The target was the anti-sigma regulatory factor from a Clostridiales bacterium.

Target sequence: MNNDIITLIVPAKPEYVMIARLTSAAFASRLGFDVDQIEDIKMSVAEAIILILNQAVKPRELLIKFKHLNQDIHIDITGQGDWIETNISSQDIDHAQLSRYILGSMMDEVEFKTDNGIMRAICMHKGCGGSS

Starting nanobody, numbered sequentially along its chain: QVQLQESGGGLVQAGGSLRLSCKASGIIISDYIMTWYRQAPGKERELVALILNERLPTTVDSVKGRFTISRDNVQNTVYLEMNNLKPEDTAVYYCNAAKSGDYDWYWGQGTQVTVSS

Predicted complex (target, then binder):
Amino acid sequence: MNNDIITLIVPAKPEYVMIARLTSAAFASRLGFDVDQIEDIKMSVAEAIILILNQAVKPRELLIKFKHLNQDIHIDITGQGDWIETNISSQDIDHAQLSRYILGSMMDEVEFKTDNGIMRAICMHKGCGGSS
Amino acid sequence: QVQLQESGGGLVQAGGSLRLSCKASGIIISDYIMTWYRQAPGKERELVALILNERLPTTVDSVKGRFTISRDNVQNTVYLEMNNLKPEDTAVYYCNAAKSGDYDWYWGQGTQVTVSS
């Protein structure tokens, strides 16, 4: 099976969420996802990035991979580079709760990869209306 | 200027019901993810329920089957119907409006719910 992969490396900053969202939409459209499913995927990418950024430490960069596997879209978002301490607020904690629920509502499966209480990566997938 | 005004809190006996309302001004709630949070004394604020635009409402496991979130886009108001209330539901309940991927969130002032045995 030929597995197409799109890889983005962007600064771990909110300004670059849009690039990841637009890439996800273009890839999902090519894979035959409908308009509502594409919106779910776009929202999930945005919320997953926010989860990684709103922690006690954040990475310098995000490595984002979009894969077509078994008729599903698979999206892996990994923090890389130096991890720098941040100020975390009560709103960031509230935001993380919301983002987790949004991801679980929008994607078929979501996996959080945590190391010493810090989420280092998020892996998720969604089917195109068929069985996985 | 964005404002979220909660109402409908109060004192209720265990097993009772309350309906919280959150009337919004300065935003159109159908453009936002509307959420209810609560904070009990000495505890962290926790998400209770959310409603996306035209998607099904979601509640956390601890209130599943007892609480229902809904909205009225004409009245620009979000509701939390709370049934079979328990003392552990005692908290200040906050309405929140957020767009996905945005960092600008709006909060109401909170409304107290007290459930006595």
């Amino acid at each position: 099976m030929n597995n197409d992969i799109i890889t983005l490396i962007v600064p771990a900053k909110p300004e670059y969420v849009m690039i990841a969202r637009l890439t996800s939409a273009a890839f999902a459209s090519r894979l035959g996802f409908d308009v509502d499913q594409i919106e779910d995927i776009k929202m999930s990418v945005a919320e997953a990035i926010i989860l990684i950024l709103n922690q006690a430490v954040k990475p310098r960069e995000l490595l984002i991979k979009f894969k077509h596997l078994n008729q599903d879209i698979h999206i892996d978002i990994t923090g890389q580079g130096d991890w720098i301490e941040t100020n975390i607020s009560s709103q960031d904690i509230d935001h993380a709760q919301l983002s987790r629920y949004i991801l679980g509502s929008m994607m078929d499966e979501v996996e959080f990869k945590t190391d010493n209480g810090i989420m280092r990566a998020i892996c998720m997938h969604k089917g195109c209306g068929g069985s996985s | 200027q964005v404002q979220l005004q909660e109402s409908g809190g109060g004192l209720v006996q265990a097993g009772g019901s309350l309906r919280l309302s959150c009337k919004a001004s300065g935003i159109i709630i159908s453009d936002y993810i509307m959420t209810w949070y609560r904070q009990a004394p000495g505890k962290e604020r926790e998400l209770v329920a959310l409603i996306l635009n035209e998607r099904l409402p979601t509640t956390v496991d601890s209130v599943k089957g007892r609480f229902t979130i809904s909205r009225d886009n004409v009245q620009n108001t979000v509701y939390l119907e709370m049934n079979n209330l328990k003392p552990e539901d005692t908290a200040v309940y906050y309405c929140n409006a957020a767009k996905s991927g945005d960092y600008d969130w709006y909060w109401g002032q909170g409304t107290q719910v007290t459930v006595s045995s």

All structures and binding outcomes described here were predicted by computation, and none was measured in an assay.

## Mutant 1: positions 58 and 105

Changing T to N at position 58 in CDR2 and W to M at position 105 in CDR3 gave a better predicted binder than the starting design. Binder M105 lay against target Q91, D94, H95 and L98, as tryptophan had, suggesting that a flexible nonpolar chain sufficed there. Position 58 lost its marginal contact with target Y101 and S105, while binder Y103 gained a hydrogen bond to target S89. Neither replacement could be credited alone, and both entered the baseline, the best design so far.

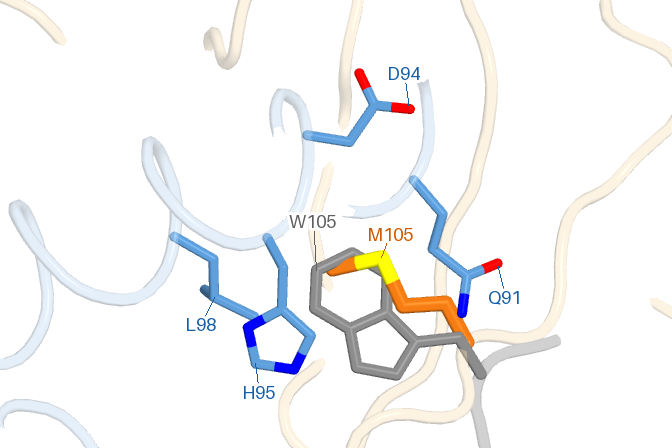
W to M at position 105, with the old side chain in gray, the new one in orange and target Q91, D94, H95 and L98 in blue. These views use one predicted model apiece and draw its polar contacts as dashes; the text goes by what most predictions agree on, which may be fewer bonds.

## Mutant 2: positions 100 and 104

With S to R at position 100 and D to T at position 104, both in CDR3, the mutant fell far behind in the prediction. Arginine retained serine's contact with target M43 but lost its hydrogen bond to target E47, forming no salt bridge despite the opposite charges. Position 104 stayed peripheral. Binder G101 and Y103 also lost hydrogen bonds, suggesting a disturbed loop.

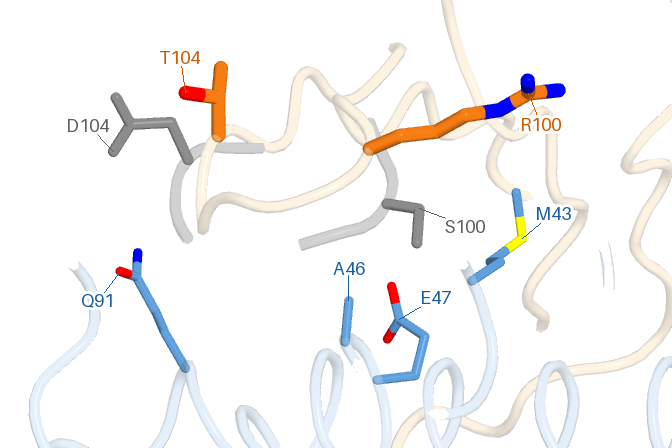
S to R at position 100 and D to T at position 104, with target M43, A46, E47 and Q91.

## Mutant 3: positions 56 and 100

The combination of L to D at position 56 in CDR2 and S to K at position 100 performed about level with the baseline in silico and was not kept. Lysine gave up the hydrogen bond to target E47 but formed a salt bridge with target D40 and rested against M43 and M106, perhaps an even trade. Aspartate lost leucine's faint contact with target S105.

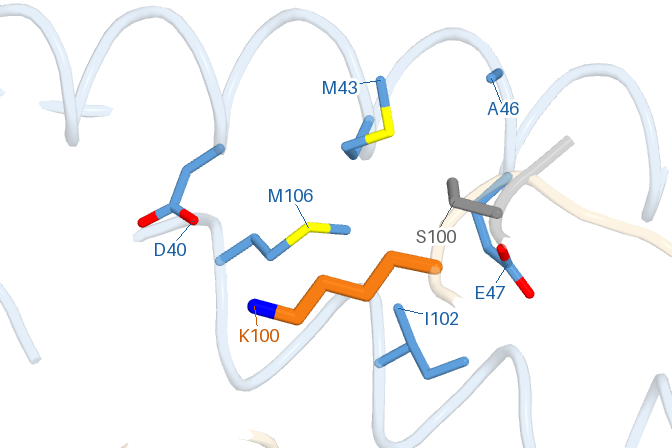
S to K at position 100, with target D40, M43, E47 and M106.

## Mutant 4: positions 33, 53 and 58

Replacing I to K at position 33 in CDR1, along with N to L at position 53 and N to Y at position 58 in CDR2, produced a far poorer predicted binder. No reliable complex emerged, so the new contacts were unknown. Binder I33 had grazed target L98 and I102, a nonpolar setting that may suit lysine poorly. Binder N53 had only approached target D40 and M106, and N58 had lacked a stable partner.

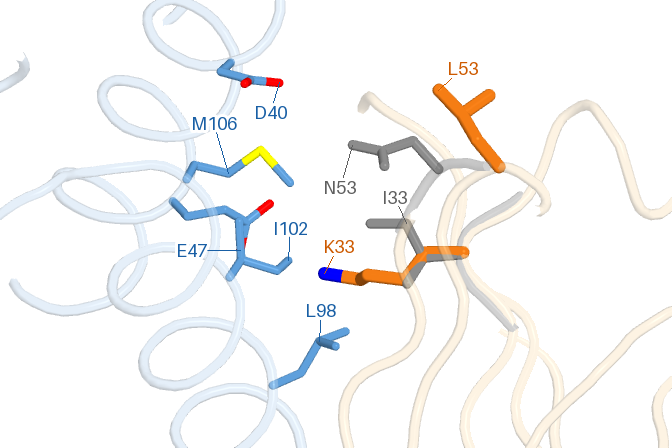
N to L at position 53 and I to K at position 33, overlaid on the baseline pose with target D40, L98, I102 and M106.

## Mutant 5: positions 55 and 101

The mutant carrying R to K at position 55 in CDR2 and G to Y at position 101 in CDR3 underperformed in silico. Arginine had formed a salt bridge with target D40, whereas lysine paired with D36. The new tyrosine leaned against target V17 and R21, and the backbone hydrogen bond from glycine to target E47 disappeared. Binder Y103 also lost hydrogen bonds to target S89 and D92, which the added packing may not have offset.

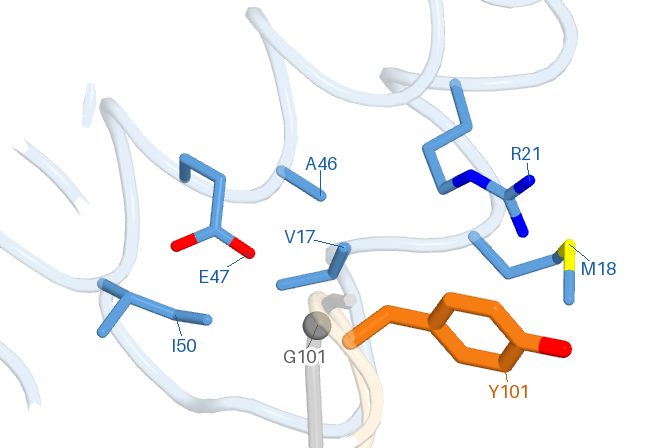
G to Y at position 101, with target V17, R21 and E47.

## Mutant 6: positions 100, 101 and 105

In CDR3, S to T at position 100, G to L at position 101 and M to Q at position 105 together came out far behind in the prediction. Threonine preserved the hydrogen bond to target E47, while leucine exchanged glycine's backbone bond for packing against target R21 and A46. The more polar glutamine held none of methionine's contacts, and binder framework residues Y37 and R45 lost hydrogen bonds to target D94 and Q97. A weakened hold on that helix was a plausible cause.

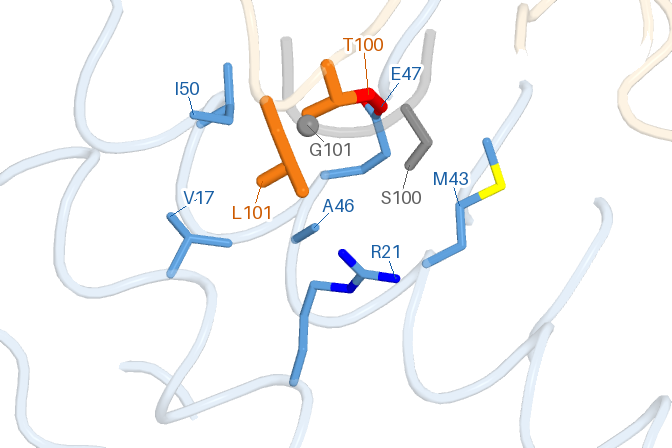
S to T at position 100 and G to L at position 101, with target R21, M43, A46, E47 and I50.

## Mutant 7: positions 55, 58 and 100

Combining R to K at position 55, N to Y at position 58 and S to R at position 100 yielded a much poorer predicted binder. The complex could not be modelled with confidence. The replacements altered the binder's partners for target D40 and E47, but each had already appeared in an unfavorable combination, and their effects could not be separated.

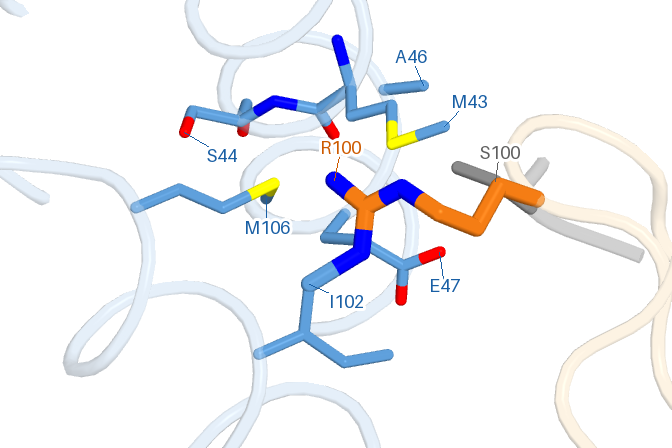
S to R at position 100, with target M43, A46 and E47.

## Mutant 8: positions 50, 101 and 103

With L to Y at position 50 in CDR2, G to M at position 101 and Y to Q at position 103, the design underperformed in silico. Binder Y50 extended leucine's contact with target Y101 to L98, I102 and S105, adding hydrogen bonds. Methionine reached target V17 and R21 but lost the backbone bond to E47. Binder Q103 touched target I50 and hydrogen-bonded to N54, abandoning tyrosine's bonds to S89, Q91 and D92. The CDR3 losses may have outweighed the CDR2 gains.

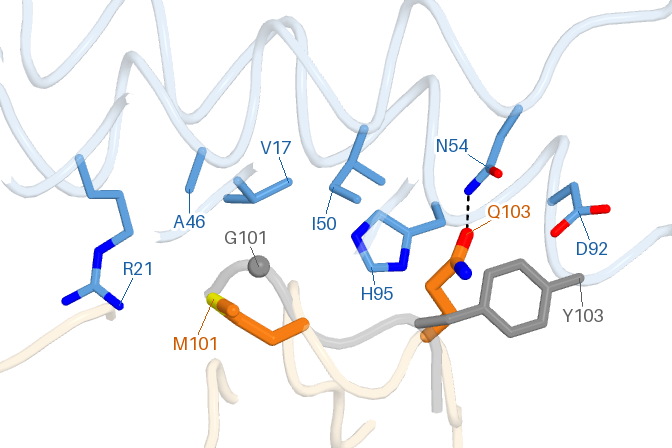
Y to Q at position 103 and G to M at position 101, with target V17, R21, I50, N54 and D92.

## Mutant 9: positions 101, 102 and 103

The adjacent CDR3 replacements G to L at position 101, D to P at position 102 and Y to F at position 103 made a far poorer predicted binder. Leucine met target V17 and I50, but the loop lost hydrogen bonds to target E47, H95, S89, Q91 and D92. Proline restricts the backbone and lacks an amide hydrogen, while phenylalanine lacks tyrosine's hydroxyl, so either could have contributed. Framework contacts with target D94 and Q97 also diminished.

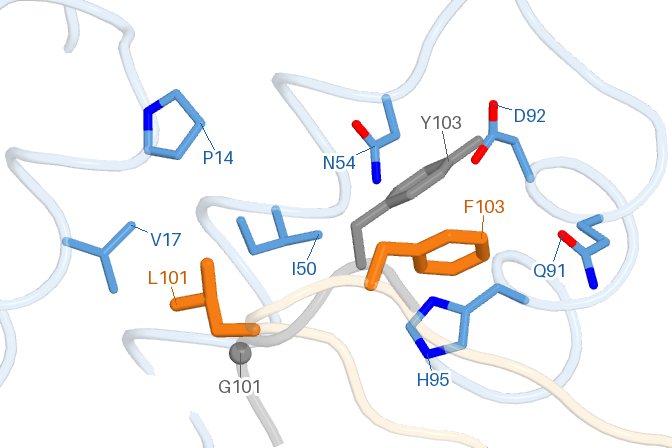
Y to F at position 103 and G to L at position 101, with target V17, I50, Q91, D92 and H95.

## Mutant 10: positions 101 and 105

Introducing G to N at position 101 and M to D at position 105 left the mutant far behind in the prediction. No dependable binding geometry was obtained. Aspartate would have placed a short, negative side chain where methionine had covered target L98 and the acidic D94, a likely mismatch, although asparagine might also have disturbed the loop near target E47.

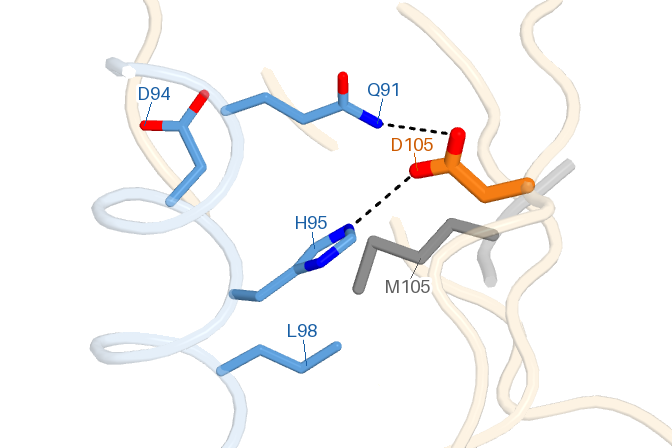
M to D at position 105, with target Q91, D94, H95 and L98.

## Mutant 11: positions 50 and 52

The CDR2 replacements L to A at position 50 and L to I at position 52 together outperformed the baseline in silico. Alanine maintained contact with target Y101 despite its smaller size. Isoleucine kept leucine's contacts with target I102 and M106 and added M43 and Y101. Its branched shape, perhaps helped by the room left at position 50, appeared to suit this hydrophobic patch. Both replacements were carried forward.

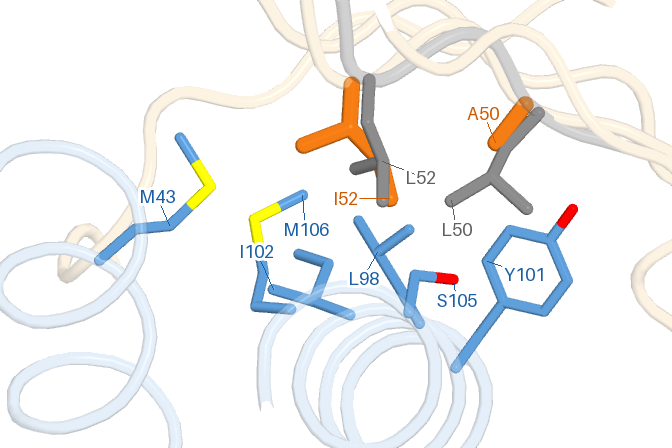
L to I at position 52 and L to A at position 50, with target M43, Y101, I102 and M106.

## Mutant 12: positions 35, 52 and 105

A mutant with T to M at position 35 in CDR1, I to V at position 52 and M to Q at position 105 underperformed by a wide margin in silico. Its placement on the target was uncertain. Valine shortened the side chain covering the hydrophobic patch, glutamine added polarity beside target L98, and methionine added bulk where threonine had just reached L98. Any of these could have been responsible.

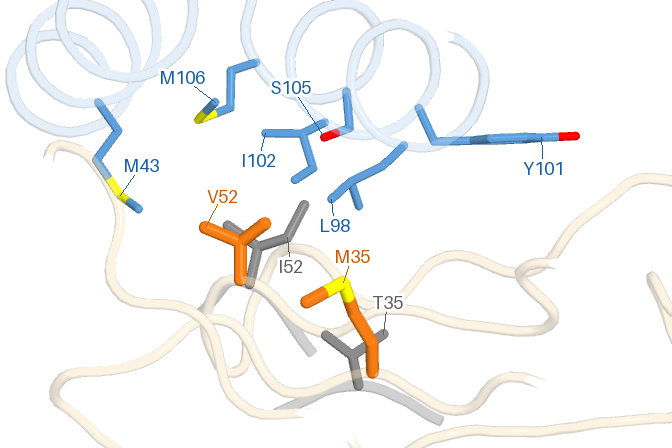
I to V at position 52 and T to M at position 35, with target M43, L98, Y101, I102 and M106.

## Mutant 13: positions 56 and 100

Pairing L to H at position 56 with S to T at position 100 gave a poorer predicted binder. Where leucine had brushed target S105, histidine contacted target M106 and hydrogen-bonded to D40. Threonine lay against target M43 and E47 but lacked serine's hydrogen bond to E47. Because threonine had made that bond in mutant 6, its geometry probably depended on the surrounding residues.

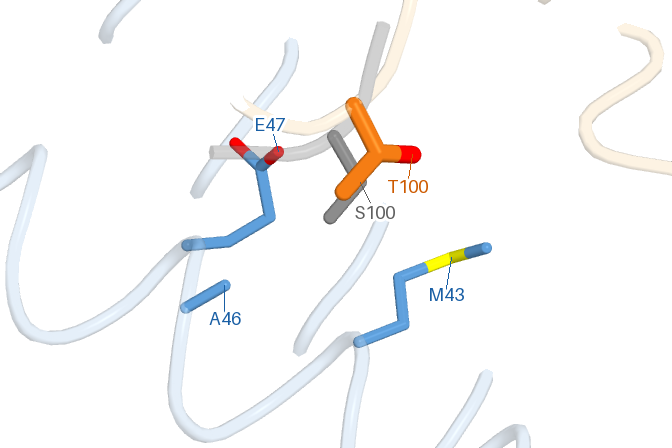
S to T at position 100, with target M43, A46 and E47.

## Mutant 14: positions 59 and 104

After T to I at position 59 in CDR2 and D to E at position 104, predicted binding was essentially unchanged, and the baseline was retained. Position 59 hydrogen-bonded to target Y101 through its backbone, which isoleucine could do as well as threonine. Glutamate, like aspartate, only skimmed target Q91.

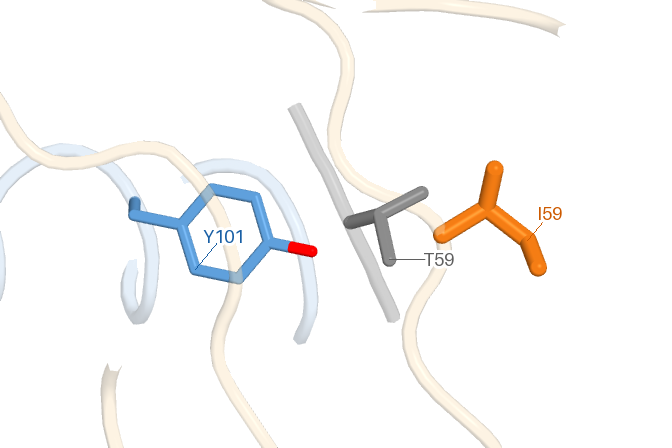
T to I at position 59, with target Y101.

## Mutant 15: positions 52, 56 and 101

The set of I to W at position 52, L to M at position 56 and G to R at position 101 came out far behind in the prediction. Tryptophan, though larger, lost target Y101 and I102, keeping only M43 and M106. Methionine also reached target M106. Arginine lost glycine's backbone bond to target E47 and brought its positive charge near target R21. Poor fit and charge repulsion may both have contributed.

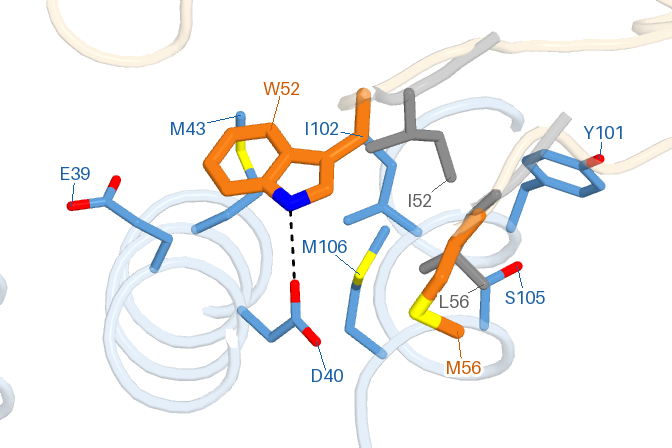
I to W at position 52 and L to M at position 56, with target M43, Y101, I102 and M106.

## Mutant 16: positions 52, 103 and 105

With I to T at position 52, Y to H at position 103 and M to Y at position 105, the mutant was a poorer predicted binder. Threonine retained only target M43 from the hydrophobic patch, and histidine made glancing contacts in place of tyrosine's packing and hydrogen bonds. Binder Y105 gained a hydrogen bond to target D92 but left D94 and L98. Reduced nonpolar coverage offered a likely explanation.

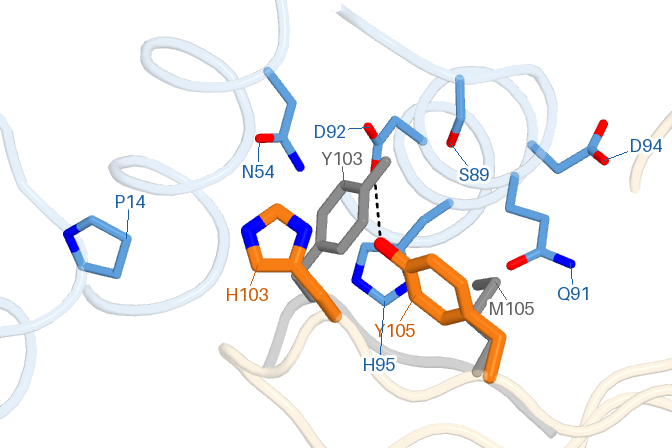
Y to H at position 103 and M to Y at position 105, with target N54, Q91, D92, D94 and H95.

## Mutant 17: positions 100, 101 and 104

Together, S to T at position 100, G to L at position 101 and D to I at position 104 came out ahead in the prediction, and all were kept. Threonine held the hydrogen bond to target E47 and packed against L98 in place of M43. Leucine lost glycine's backbone bond and, like isoleucine, touched the target only lightly. Binder Y103 traded hydrogen bonds to target S89 and Q91 for packing against I50 and H95, so the contacts did not clearly explain the gain.

Mutant 6 had shared T100 and L101 but carried Q105. The contrast was consistent with a need for nonpolar packing at position 105, although the mutants also differed at positions 50, 52 and 104.

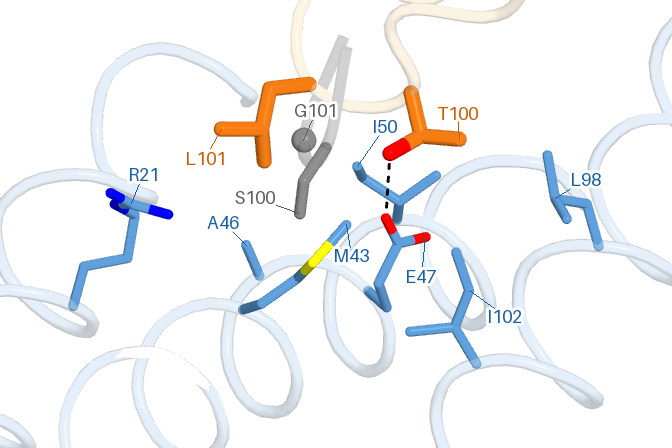
S to T at position 100 and G to L at position 101, with target R21, M43, A46, E47, I50 and L98.

## What the predictions favored

Mutant 17 was the best design overall and a far better predicted binder than the start, with a confidently modelled interface. It carried A50, I52, N58, T100, L101, I104 and M105.

Final sequence: QVQLQESGGGLVQAGGSLRLSCKASGIIISDYIMTWYRQAPGKERELVAAIINERLPNTVDSVKGRFTISRDNVQNTVYLEMNNLKPEDTAVYYCNAAKTLDYIMYWGQGTQVTVSS

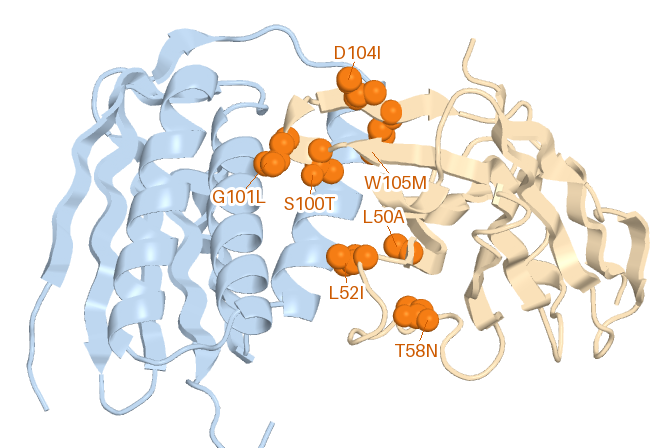
The final complex, with the target in pale blue, the binder in pale orange and side chains that differ from the start as orange spheres.

The predictions favored nonpolar side chains of moderate size against the target's helices. Binder I52 covered target M43, Y101, I102 and M106 alongside the small A50, while binder I33 and M105 met target L98. The unchanged framework residues Y37, R45, L47 and W107 engaged the stretch from target D94 to Y101.

Polar partners complemented this packing. The favored design placed arginine at binder position 55 against target D36 and D40, a small hydroxyl side chain at position 100 against E47, and tyrosine at position 103, packing against I50, N54 and H95 while hydrogen-bonding to D92. Binder positions 58 and 59 bonded to target Y101 through their backbones, and position 104 remained peripheral.

Because replacements were always combined, the cautions were inferences. The predictions argued against shrinking or greatly enlarging binder I52, replacing R55 or Y103, putting glutamine or aspartate at position 105, and placing arginine at position 100 or at position 101, where it approached the like charge of target R21.